# Mutations in a minibinder against a polyketide cyclase/dehydrase family protein

The binder covered a largely hydrophobic surface formed by a target helix and neighbouring loops, bordered by strands bearing polar and charged residues. The target was a Pseudomonadota protein of the polyketide cyclase/dehydrase and lipid transport family, and the binder had 68 residues in four helices. All structures and binding changes were computed by structure prediction, not measured.

Target sequence: MKIEFLRDIAAPKELVWQVITDFSAYGEWNPFVTACDAELRAGAPISMTVVLGKNVRDQVEFVSQVIPGELFEYRMKPAGPLLHSYRQHEVIALDDGNTRYRSTFELNGWISGLVGLSLGSALEDGFQGMTDSLVSRAESLV

Starting binder: QEFSEEVLAVFARLRREKPLGIGLYELAEKLKDPEELERLARVLARLRGVSYEEAARFLAELRDAIPQ

This is the structural model for those sequences.
């Protein structure tokens, strides 16, 4: 299962990057990840409070890739062959001085189809809400 | 029918570890309802080409492996 959102943001890439990586400020704008503590370093934990439909959960995942100013990715600790995921955030400078933001989530493994049936809409709604709010937050700071 | 050694190792790990990855906790909560377990076992059996009995046994073990 793959969930992807693309949005063009009327803000410079550096500003969008600063908003998405200011983890301690997530509670000010982010309806999906309402609290976050992370270090942008491969192998470091990322601790999140996540709203999934009616449920609020504390999650810990692990940073897997950082390209400073461009991309960061984190992954669940794999449940062997049963389930594994990544979430990736990318900012891409456009020729007009605006930014393209890409949010990517993939979920794979033997039970990923069941997780998709159970949570796919809650994940999609959460990612959309975070994407919409990132656009609003970044554009307000221009 | 037996679970693979890799799957059994995952179940053993899940019994001890917190926090869980996204989706596992929510799936385990659904599996507490016997009607949902039966429904999801039929879905899993179709998705993976295994018997209903194998899928149901797997889901019951997954439910029991995830801490409450």

Initially, binder helices 3 and 4 lay against target W110, I111 and L114. Binder I22, in the loop after helix 1, met target L52, F105 and L123, while binder E17 and E26 formed salt bridges with target K77 and R57, respectively. Each mutant was compared with the parent, the best design up to that point.

## V43L+L44V

V43L+L44V was predicted to render the binder far less potent at binding than the parent. Both helix 3 residues had contacted target L114, and binder L44 also met W110. The mutant could not be placed reliably, so new contacts were unknown. Shortening residue 44 may have left a gap, but the mutations were not separated.

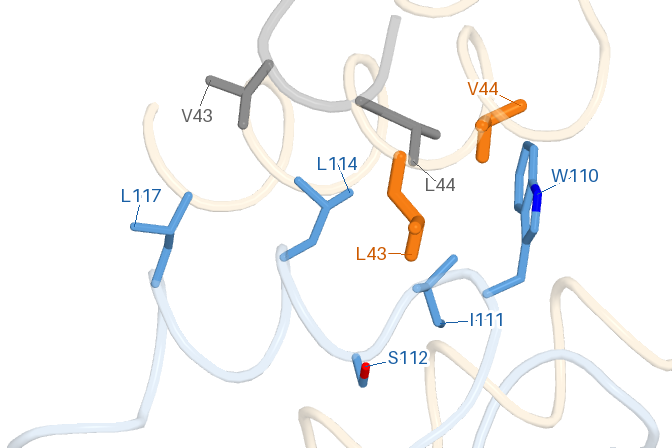
V43L+L44V overlaid on the parent's pose near target W110, I111, L114 and L117, with old side chains gray, new ones orange and target residues blue. In every panel, a dashed line is a polar contact in that particular model; some don't hold up in repeat predictions, and the text doesn't count them.

## L20S+V43I

L20S+V43I was a probable improvement in predicted binding. Binder loop residue L20 had only grazed target Q59, whereas S20 hydrogen-bonded to the backbone of target V60 and K77. Binder I43 kept valine's contact with target L114. A small polar residue plausibly suited the exposed backbone, although this pair alone could not assign credit. Both mutations were carried forward.

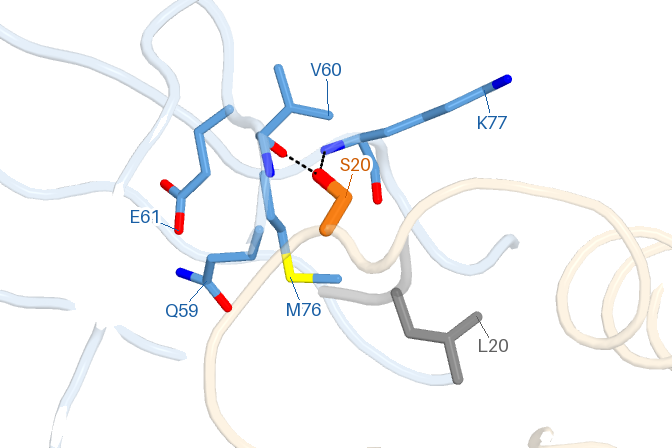
L20S beside target Q59, V60 and K77.

## R13Q+K30V

R13Q+K30V left a much weaker predicted binder. In helix 1, binder R13 had rested against target K77, despite their like charges, and hydrogen-bonded to the P78 backbone. In helix 2, binder K30 had met target S118 and L119. No dependable pose emerged, and either shorter replacement may have lacked the necessary reach.

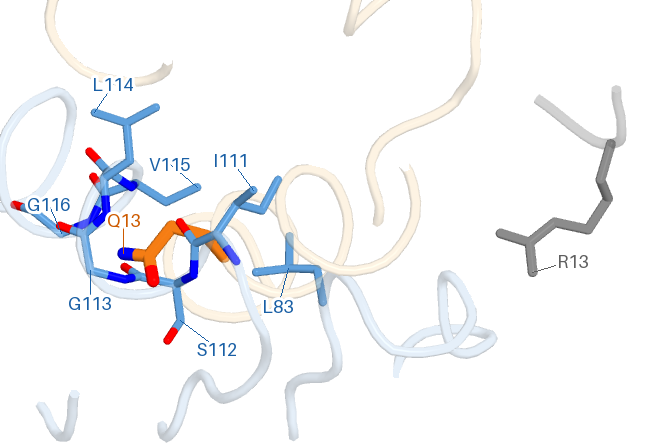
R13Q overlaid on the parent's pose, with target L83, I111, L114 and V115.

## G21K+L40F

G21K+L40F was expected to make binding far less potent. Binder loop residue G21 had skimmed target Q59, V60, E61 and M76, and binder L40 in helix 3 had contacted L114. The mutant's placement was uncertain. Lysine may have crowded the loop or restricted a conformation open to glycine.

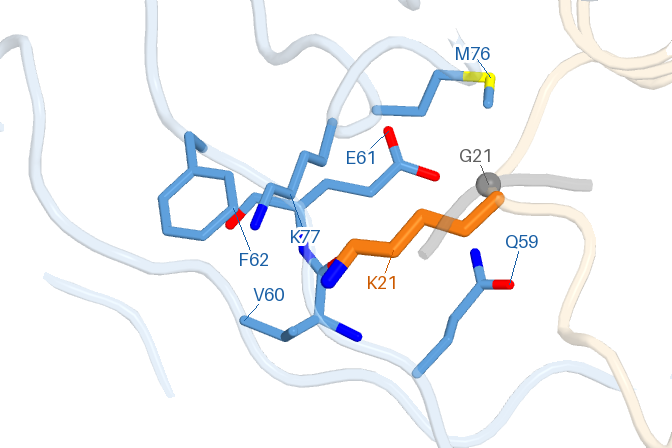
G21K overlaid on the parent's pose near target Q59, V60, E61 and M76.

## L40F

L40F alone was a probable impairment of modelled binding. The ring kept target L114 and added S118, but binder K30 lost target L119 and other contacts rearranged. The extra bulk may have disturbed neighbouring packing. This loss was smaller than with G21K present, suggesting that the lysine had added harm.

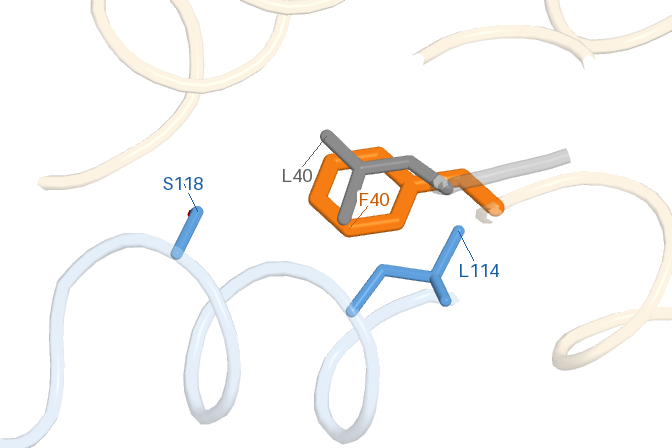
L40F beside target L114 and S118.

## L40I+F58V

L40I+F58V yielded a far weaker binder in the prediction. Binder I40 still met target L114. In helix 4, binder F58 had spanned target L82, W110 and I111, whereas V58 reached only W110, and binder R13 also lost target K77. Underfilling the hydrophobic patch was a likely, though unisolated, cause.

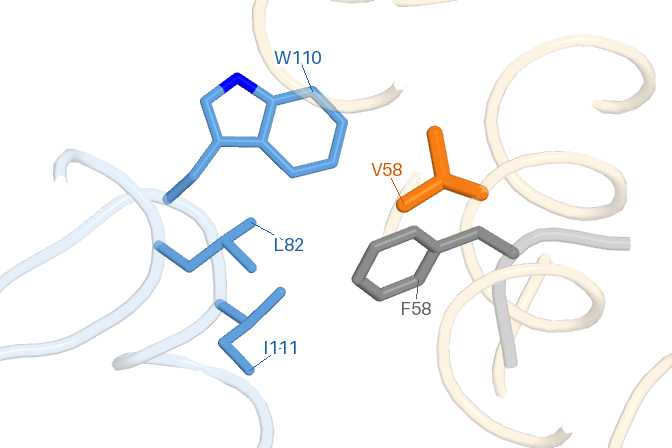
F58V beside target L82, W110 and I111.

## L44F

L44F was predicted to render the binder more potent at binding. The phenylalanine kept leucine's contacts with target W110 and L114 and added I111, probably filling this nonpolar patch more completely. Elsewhere, binder V7 gained target W110 and binder I22 regained L52 and F105, while binder S20 lost K77. L44F joined the parent.

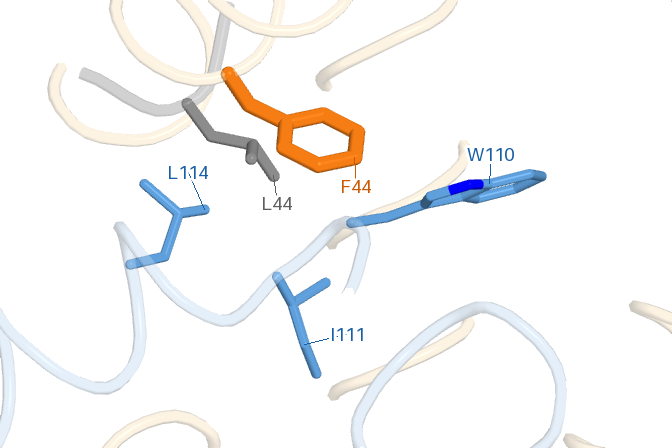
L44F beside target W110, I111 and L114.

## S20L

The reversion S20L was a probable setback for computed binding. The hydrogen bond to the target V60 backbone gave way to a glancing contact with Q59, and binder E26 lost its hydrogen bond to target N55. This single mutation supported a contribution from serine, whose hydroxyl can bond to backbone as leucine's side chain cannot.

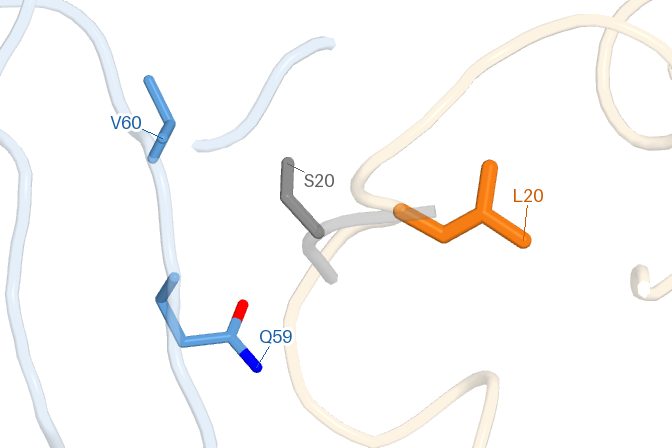
S20L beside target Q59 and V60.

## R13Q+F58M

R13Q+F58M left the binder much weaker by prediction. Binder Q13 only brushed target K77 and P78, losing arginine's hydrogen bond. Binder M58 retained target L82 and W110 but not I111. Removing the like-charge pairing brought no evident rescue, and either lost contact could have mattered.

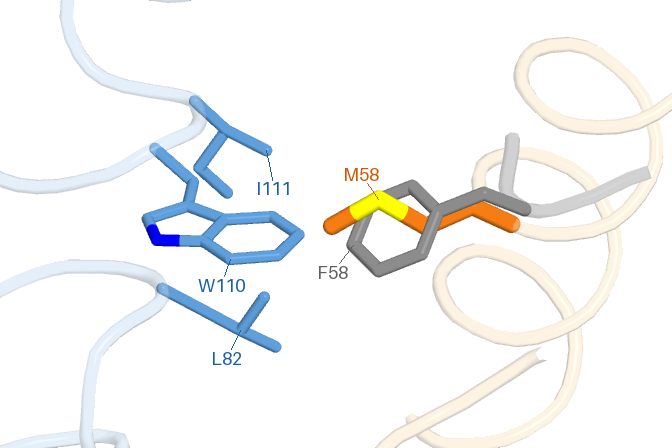
F58M beside target L82, W110 and I111.

## L37F+L40F

L37F+L40F was expected to give more potent binding than the parent. Binder F40 kept target L114 and now added the nonpolar L117, rather than the polar S118 seen earlier. Residue 37, also in helix 3, made no consistent target contact before or after. Since L40F had previously been unfavorable, F37 or the inherited F44 may have changed how its ring settled. Both mutations were retained.

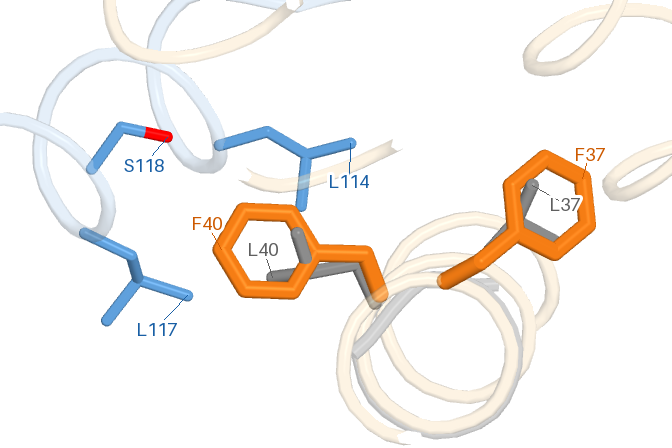
L37F+L40F with target L114, L117 and S118.

## S20T

S20T was a probable impairment of predicted binding. Binder T20 touched target V60 and made a backbone hydrogen bond to Q59, but lost serine's bond to the V60 backbone. Binder F40 moved from target L117 to S118, and binder E26 lost N55. A hydroxyl alone thus seemed insufficient, perhaps because threonine's added methyl group altered the fit.

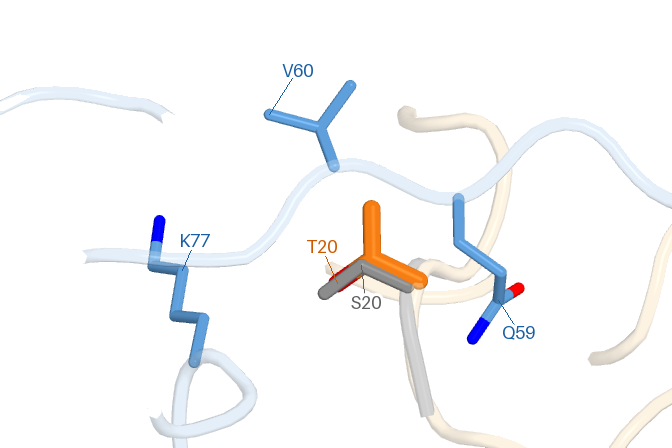
S20T beside target Q59, V60 and K77.

## F40Y+F44E

F40Y+F44E produced a far weaker predicted binder. The phenylalanines had together covered target W110, I111, L114 and L117. The pose shifted, and neither replacement held a stable contact. Burying glutamate's charge there would probably have been costly, although tyrosine's hydroxyl may also have contributed.

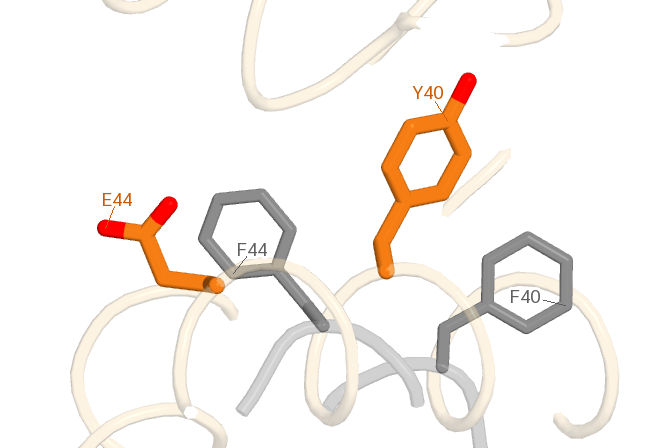
F40Y+F44E with the parent overlaid on the new pose and no target residue close enough to draw.

## R13G+L62E

R13G+L62E was predicted to render the binder far less potent at binding, and no reliable pose was found. Glycine removed the side chain that had met target K77 and P78, and may have destabilized helix 1. In helix 4, glutamate put a charge where binder L62 had contacted the hydrophobic target I111. Either could have explained the loss.

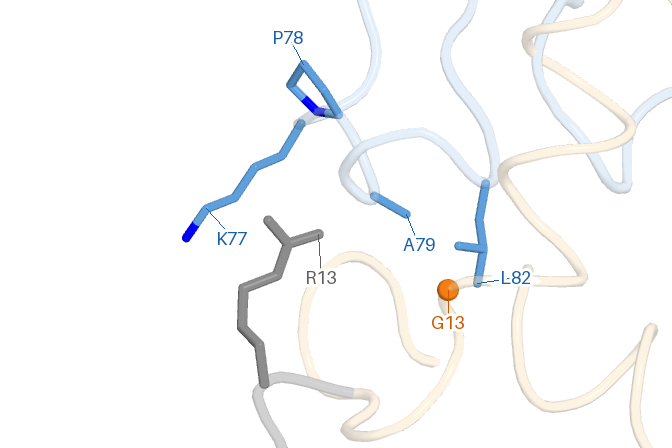
R13G overlaid on the parent's pose near target K77, P78, A79 and L82.

## R13Y+L59K

R13Y+L59K was a probable severe impairment of modelled binding, with the mutant's position unresolved. Tyrosine may have failed to reproduce binder R13's bond to the target P78 backbone, while lysine introduced charge where binder L59, in helix 4, had met target L114. Their effects could not be distinguished.

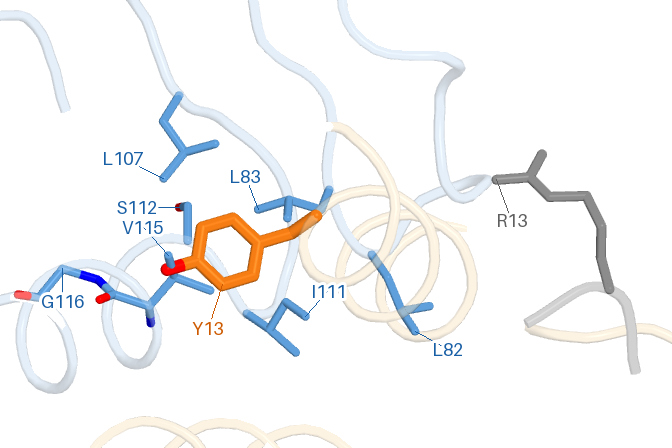
R13Y overlaid on the parent's pose, with target L82, L83, I111 and V115.

## E6N+F40M

E6N+F40M left a much weaker computed binder. Binder E6 had lain against target P81, whereas N6 merely grazed W110. Binder M40 kept target L114 but lost L117. Binder V10 also moved from target A79 to P81 and L82, and binder R13 left K77, suggesting that helix 1 had slipped as well.

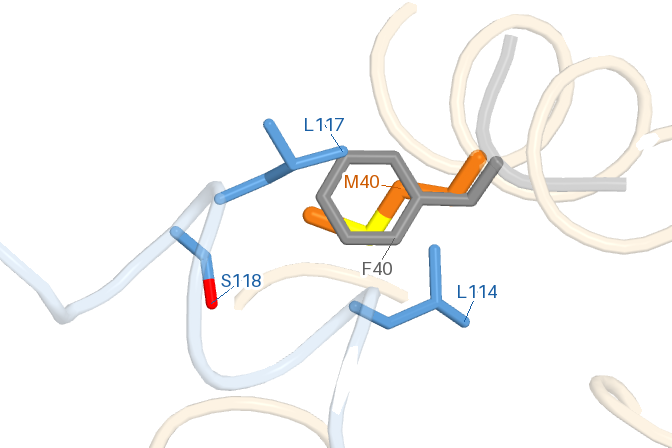
F40M beside target L114, L117 and S118.

## R48M

R48M was expected to make the binder far less potent at binding. Binder R48, in helix 3, had lain against target W110, and the mutant had no trustworthy pose. Arginine can stack its charged group on tryptophan and donate hydrogen bonds, so losing that group may have been decisive, although the parent's contact alone did not explain so large a loss.

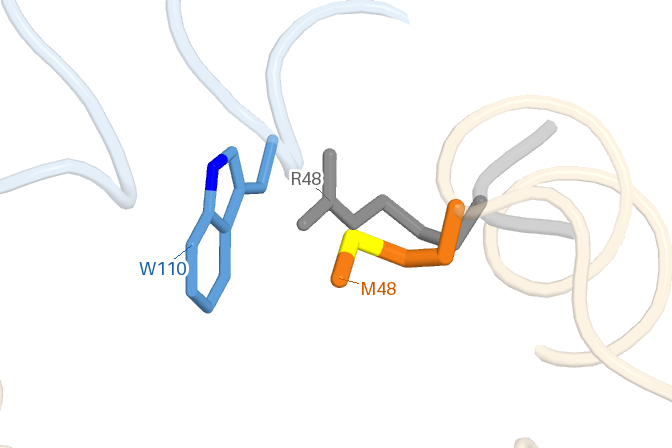
R48M overlaid on the parent's pose beside target W110.

## Final design

The best design carried L20S+L37F+L40F+V43I+L44F. Its predicted binding was far better than that of the starting binder, and its interface was modelled with confidence.

Final binder: QEFSEEVLAVFARLRREKPSGIGLYELAEKLKDPEEFERFARIFARLRGVSYEEAARFLAELRDAIPQ

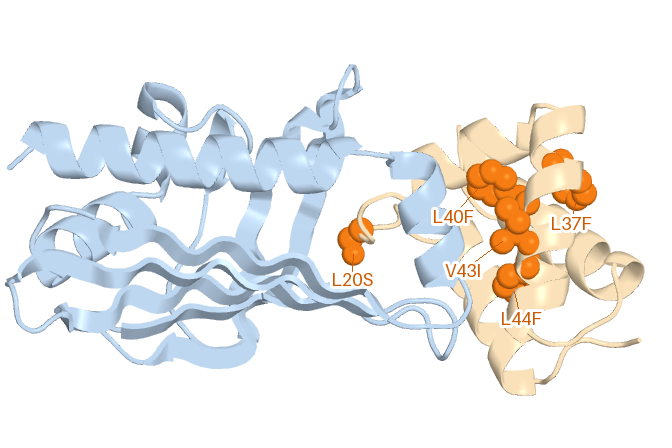
The final complex, with the target pale blue, the binder pale orange and side chains differing from the start shown as orange spheres.

## What the predictions favored

The predictions favored broad hydrophobic coverage of target W110, I111, L114 and L117. Binder F44 had the most direct support, alongside I43, F58, L59 and L62. F40 was favorable only with F37 and F44 present. Mutants with smaller residues at 44 or 58, or charges at 44, 59 or 62, all fared poorly, though each carried another mutation.

Around this patch, the predictions favored serine over leucine or threonine at binder position 20, facing the target V60 backbone, and arginine over methionine at 48, against W110. Paired mutations suggested, less firmly, keeping binder E6, R13, G21 and K30. Binder I22 in its hydrophobic site and the salt bridges from E17 and E26 were present in the final interface but were never tested by mutation.